The target is a tetratricopeptide repeat-domain-containing protein from leotiomyceta, possibly just one domain of it: MGSERLAAALEKGVLVKTRRILGDEHPDTITAMNNLAITLGDMRKLEEAAAMRKEVLEKRQRILGDEHPASVQSKTALAANVENLSRPTKRPRIS

The starting binder is a nanobody: QVQLVESGGGLVQPGRSLRLSCAASGYTVSNSLAAWYRQAPGKQRELVASILTNGDTYYADSVKGRFTISRDNGKNTVYLQMNSLKPEDTAVYYCNVGDSPYWGQGTQVTVSS

Folding the sequences together gives this model.
Amino acid sequence: MGSERLAAALEKGVLVKTRRILGDEHPDTITAMNNLAITLGDMRKLEEAAAMRKEVLEKRQRILGDEHPASVQSKTALAANVENLSRPTKRPRIS
Amino acid sequence: QVQLVESGGGLVQPGRSLRLSCAASGYTVSNSLAAWYRQAPGKQRELVASILTNGDTYYADSVKGRFTISRDNGKNTVYLQMNSLKPEDTAVYYCNVGDSPYWGQGTQVTVSS
């Protein structure tokens, strides 16, 4: 119980600080969001992970363009997350 | 192509130190947030330390004061200096840098008598 809450807590703190200090669209902020989404997925919080991955994808597409490797990766990661919502099993390692 | 290679793990006695390295190729480590994670058997992967592009650092409470994340831009490498190691630090350690979608195989750290 408590260990799962602690697993995400530092990443949430990093995200809050990067957003406040560097801005919502700063690359560090987007990276912190992506990292938190990965951890949420590992904790089987797939709906929260998907919501955060959608936000990452939207920001990357707007800032970098749809064809940028980071945007393509984010799209692939979101698709895998959504598929796992219907069949939650061992978490995939997204590459 | 971005590649990340973790190294520096090993078997050590409690109280000793190790330095982990994360060598990056195809990506400049100073351009993005870098982080170290660890995963012990049967547990979820947890964030250990982060370093932002502005140099600010963040640490899990369990390692604060004992571990230091840093980077060497000349070697394009991120480090985790681990002092005063305890058995509960035993895990596979993984790095992640920036927008890279890749996770490496990690490096094993085992702390035992």

The site is mostly helical. The binder's CDR1 and CDR2 loops meet target V14, K17, T18, D28 and T31, its framework covers target L10, E11, N35 and I38, and CDR3 reaches target R60 and Q73. Residues are numbered sequentially along each chain, without an antibody numbering scheme.

All structures and binding effects here are computed rather than measured, so they may be mistaken. Each design mutates the incumbent, the best binder so far, and is compared with it.

## Design 1: T53P

Binder T53, in CDR2, packs against target D28 and hydrogen-bonds to it through both backbone and side chain. With proline there, predicted affinity decreases. No reliable pose emerges, but proline has neither a backbone NH nor a hydroxyl, so lost hydrogen bonds are a plausible cause.

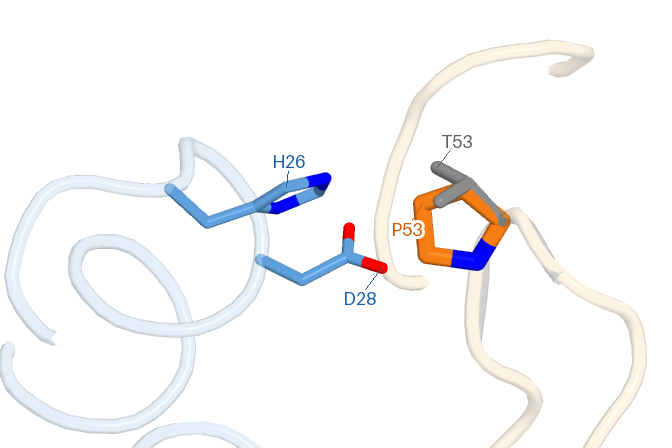
T53P laid onto the earlier pose near target H26 and D28, with the old side chain gray, the new one orange and target residues blue. Only one of the repeated predictions is pictured each time, with dashes for its possible hydrogen bonds; some don't hold up in repeat predictions, and the text doesn't count them.

## Design 2: N54D

Binder N54, next along CDR2, only grazes target L22 and D28. Aspartate comes out behind in the prediction, and its placement is uncertain. In this arrangement, the added negative charge may sit too close to D28.

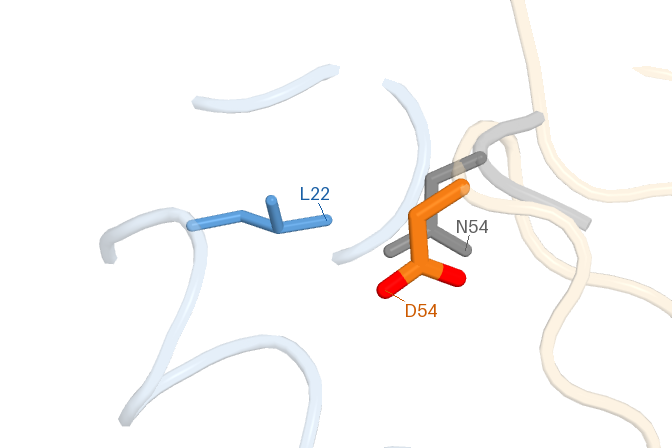
N54D with target L22.

## Design 3: L33V

In CDR1, binder L33 packs against target D28 and T31 and makes a backbone hydrogen bond to D28. The calculation disfavors valine and cannot place the binder with confidence. The shorter side chain may fail to fill leucine's space.

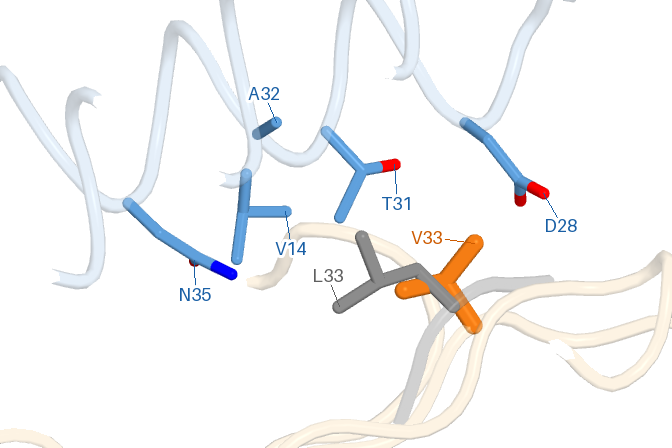
L33V laid onto the earlier pose among target V14, D28, T31, A32 and N35.

## Design 4: T53R

Arginine replaces the threonine that hydrogen-bonds to target D28. Predicted affinity falls, with no dependable pose. Although arginine complements aspartate in charge, it is probably too long for so close a contact.

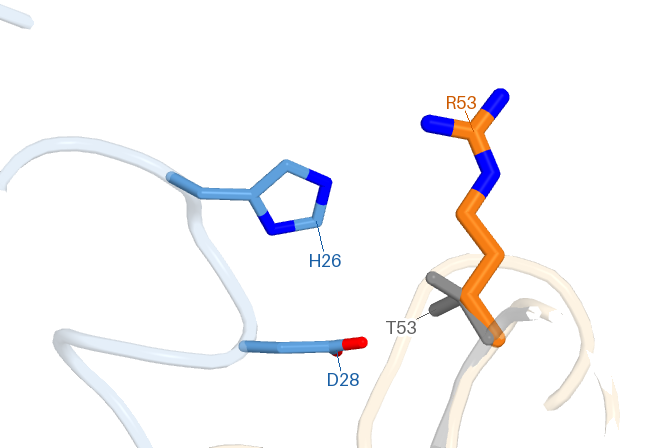
T53R laid onto the earlier pose near target H26 and D28.

## Design 5: L33P+L52T+N54K

Binder L33 rests on target D28 and T31, L52 packs against target T18, and N54 lies at the interface's edge. The combination comes out behind in the prediction, without a settled pose. Removing two leucines could cost nonpolar packing, but no single mutation can be blamed.

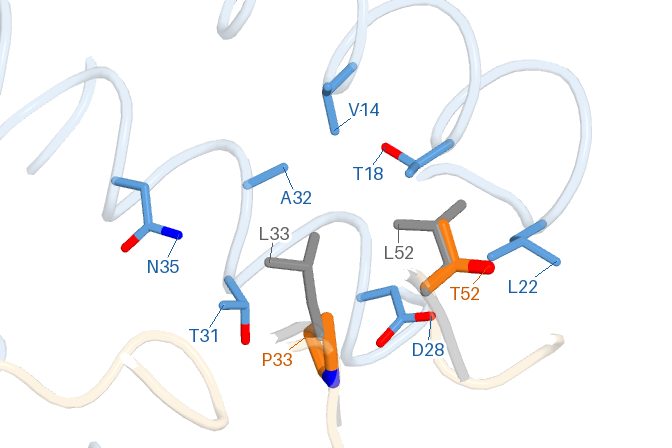
L33P and L52T laid onto the earlier pose with target V14, T18, L22, D28, T31, A32 and N35.

## Design 6: T53F

Here an aromatic ring takes the place of the threonine against target D28. It is disfavored by the calculation, and the pose is unreliable. Phenylalanine cannot supply the hydroxyl's hydrogen bond and may crowd the aspartate.

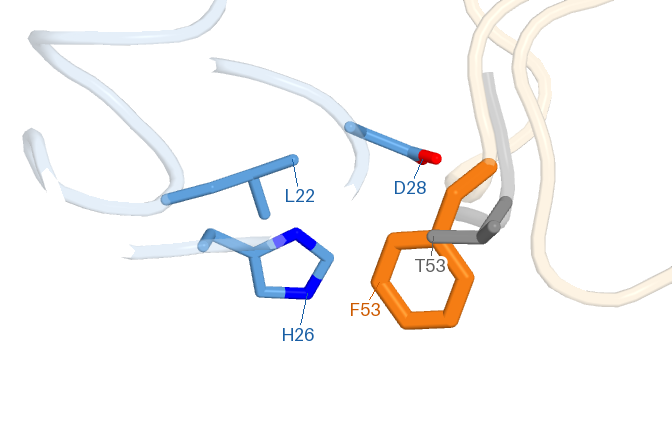
T53F near target L22, H26 and D28.

## Design 7: L33I

The leucine on target D28 and T31 becomes its isomer, isoleucine. Predicted affinity drops, and no clear pose is found. Since size and hydrophobicity are preserved, shape probably matters: isoleucine, like valine, branches right next to the backbone.

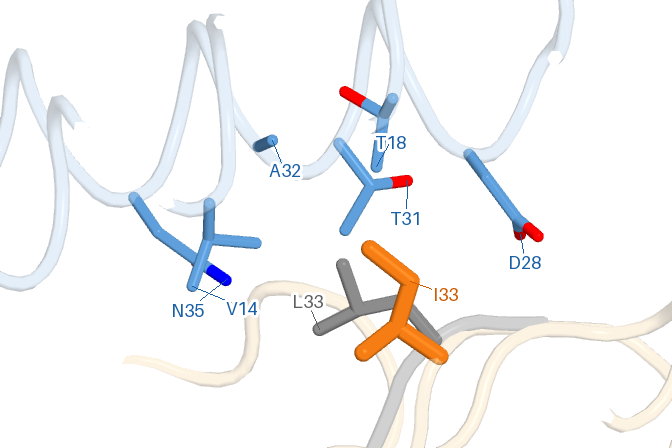
L33I among target V14, T18, D28, T31, A32 and N35.

## Design 8: Y59G

Binder Y59, in CDR2, just brushes target L10. With glycine, predicted affinity is essentially unchanged, and the incumbent stays. G59 makes no lasting contact, and binder Q44 stops packing against target M43. The tyrosine ring apparently adds little to the interface.

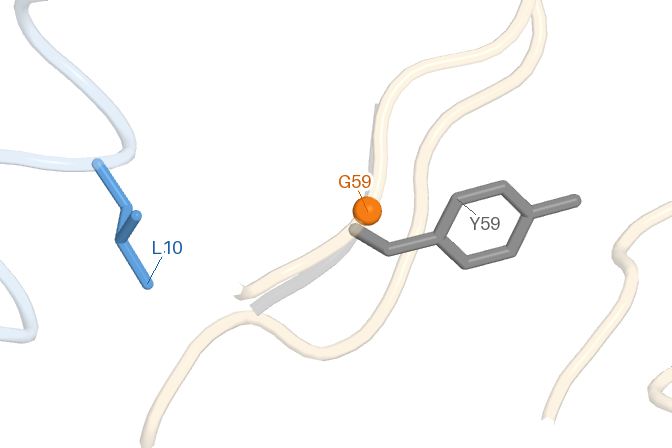
Y59G with target L10.

## Design 9: L33V+Y59F+Y102V

These mutations alter the leucine on target D28 and T31, the tyrosine near target L10, and CDR3's Y102, which packs against target S95. The calculation disfavors the set and leaves its pose uncertain. L33V is unfavorable alone and may be explanation enough; the effects of the other two cannot be separated.

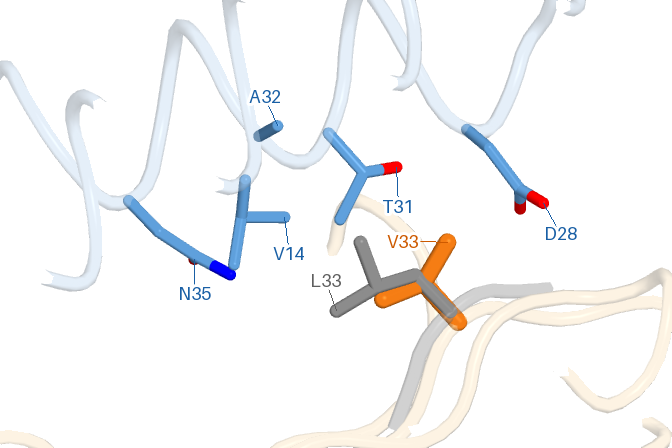
L33V laid onto the earlier pose among target V14, D28, T31, A32 and N35.

## Design 10: D99Y

Binder D99, in CDR3, hydrogen-bonds to target T31 and packs against target R60, forming a salt bridge with it. With tyrosine, predicted affinity increases greatly, and this design becomes the incumbent.

Y99 packs against target P69 and A70. Elsewhere, binder S32 gains a hydrogen bond to target T31, and binder L52 picks up contact with target D28. Covering a nonpolar patch with a ring is probably worth more here than the salt bridge, whose partners must shed water to pair. T31 also keeps a polar partner.

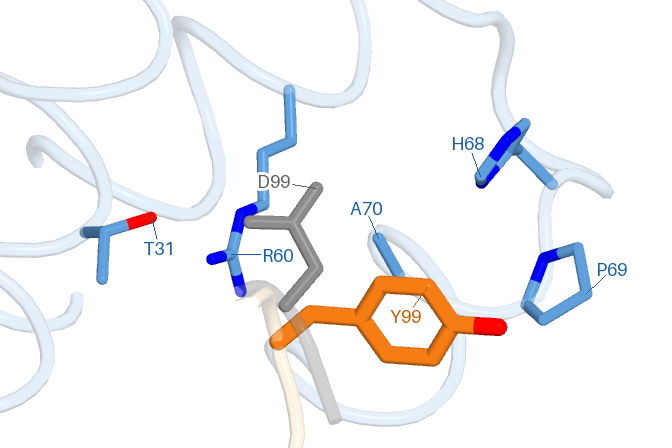
D99Y with target T31, R60, H68, P69 and A70.

## Design 11: S32K

In the new incumbent, CDR1's S32 hydrogen-bonds to target T31 and to the backbone of target P27. Lysine comes out far behind in the prediction, with no trustworthy pose. Its long chain probably cannot reproduce bonds that serine makes at short range.

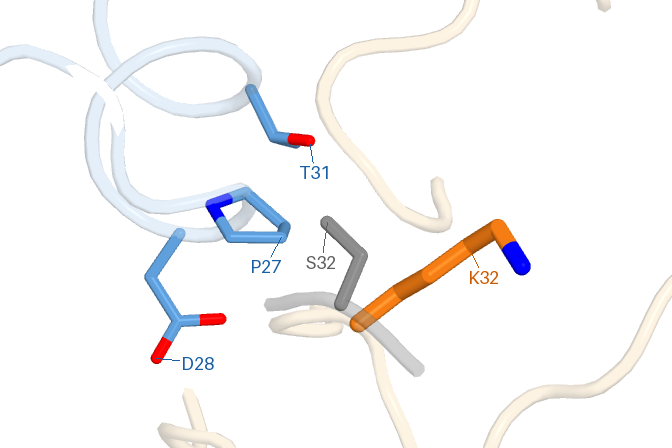
S32K laid onto the earlier pose near target P27, D28 and T31.

## Design 12: S32Y

The same serine, bonded to target P27 and T31, now becomes tyrosine. Predicted affinity decreases sharply. Y32 makes neither bond and only skims target D28, while binder L52 loses its contact with D28. A new hydrogen bond from binder N96 to target N35 does not make up the difference. As with lysine, the side chain seems too large for serine's job.

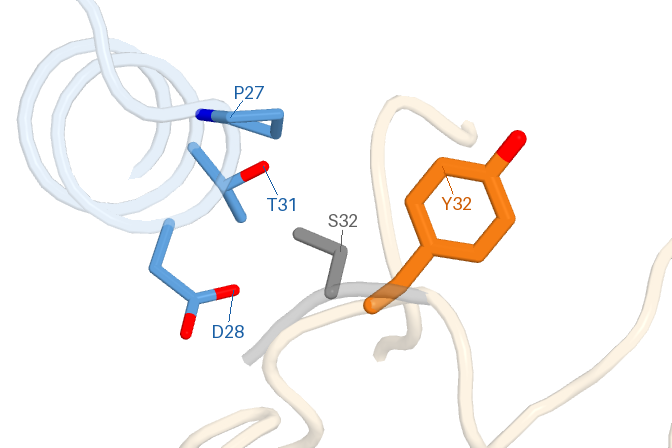
S32Y near target P27, D28 and T31.

## Design 13: L33E+L52I+Y59V

Binder L33 sits on target D28 and T31, L52 packs against target T18 and D28, and Y59 has slight contact with target L10. The calculation strongly disfavors this trio and finds no convincing pose. Glutamate beside D28 could be repelled, though the mutations are not tested separately.

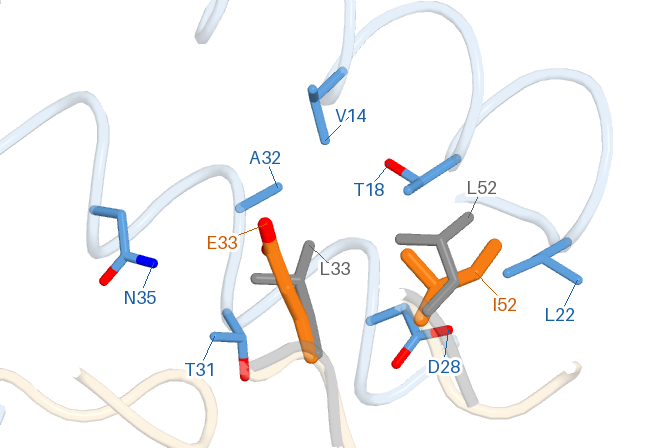
L33E and L52I laid onto the earlier pose with target V14, T18, L22, D28, T31, A32 and N35.

## Design 14: T53P

This mutation returns on the D99Y background, where T53 packs against target H26 and D28 and still hydrogen-bonds to D28. It comes out far behind in the prediction, again without a reliable pose. On its own, proline appears to remove those bonds while offering nothing in exchange.

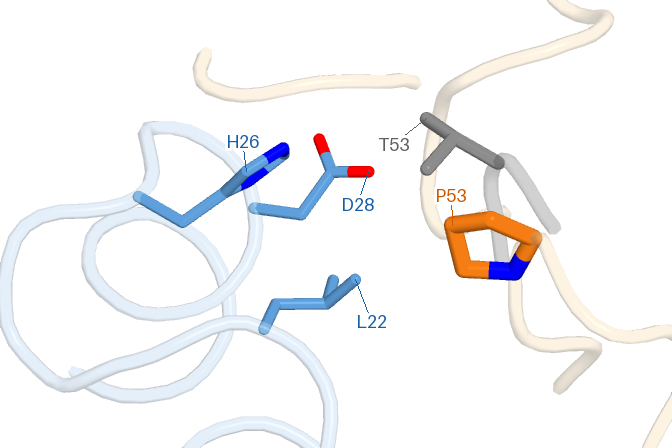
T53P near target L22, H26 and D28.

## Design 15: N54D

In the incumbent, N54 makes only glancing contact with target D28. Aspartate lowers predicted affinity. D54 has no persistent target contact, so it may be bringing a charge near D28 without a partner to offset it.

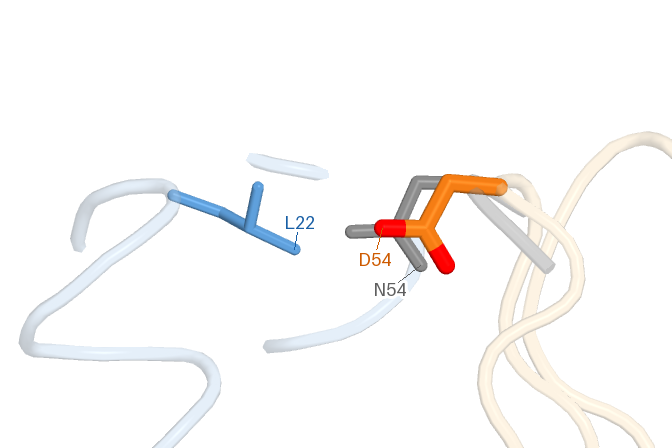
N54D with target L22.

## Design 16: T53P+N54D+G55D

Three consecutive CDR2 residues change: T53, which touches target H26 and hydrogen-bonds to D28; N54, which grazes D28; and G55, which has no regular target contact. Predicted affinity increases, and this design replaces the incumbent.

The pose shifts. P53 packs against target I21 and L22, while D54 touches I21 and forms a salt bridge with target K17. D55 stays free of steady contacts. Binder Y27 now packs against and hydrogen-bonds to target D28, and binder L33 gains target V14. In exchange, binder S32 loses its bond to target T31, L33 leaves T31, and L52 leaves target T18.

T53P and N54D are each disfavored alone, so context evidently matters. The shift seems to give proline a nonpolar surface and aspartate a positive partner. G55D is never tested alone, and no one mutation can take the credit.

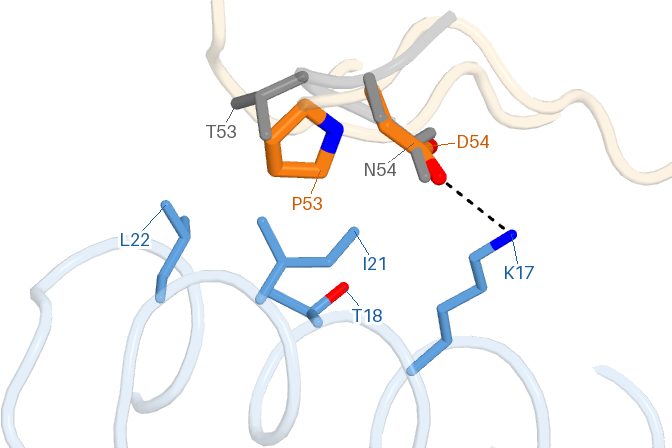
T53P and N54D with target K17, T18, I21 and L22, the old binder laid onto the new pose.

## What this target wants

The best design overall carries T53P+N54D+G55D+D99Y: QVQLVESGGGLVQPGRSLRLSCAASGYTVSNSLAAWYRQAPGKQRELVASILPDDDTYYADSVKGRFTISRDNGKNTVYLQMNSLKPEDTAVYYCNVGYSPYWGQGTQVTVSS

Its predicted affinity is far higher than that of the starting binder, and its interface is modelled with confidence.

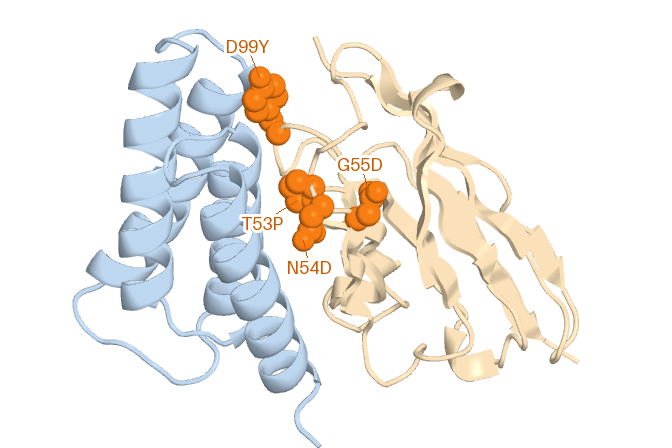
The final complex, with the target pale blue, the binder pale orange and side chains that differ from the start as orange spheres.

The predictions favor an aromatic residue at binder position 99, where tyrosine ends up against target L64, H68 and A70. They also favor keeping leucine at 33, which packs against target V14, D28 and A32 and retains its backbone bond to D28. In CDR2, they favor P53, D54 and D55 as a set, with proline on target I21 and L22, and binder D54 and D56 both pairing with target K17.

Unmutated positions carry much of the remaining modelled interface. Binder L47, L52 and Y58 provide hydrophobic packing along target L10 to K17. Polar side chains do the rest: binder Y37 and R45 engage target E11, binder Y27 meets target D28, and binder N96 and S100 bond to target N35.

The calculations argue against valine or isoleucine at 33, arginine or phenylalanine at 53, and T53P or N54D alone. They also disfavor replacing the small serine at 32 with a large side chain, at least in the pose before the CDR2 change.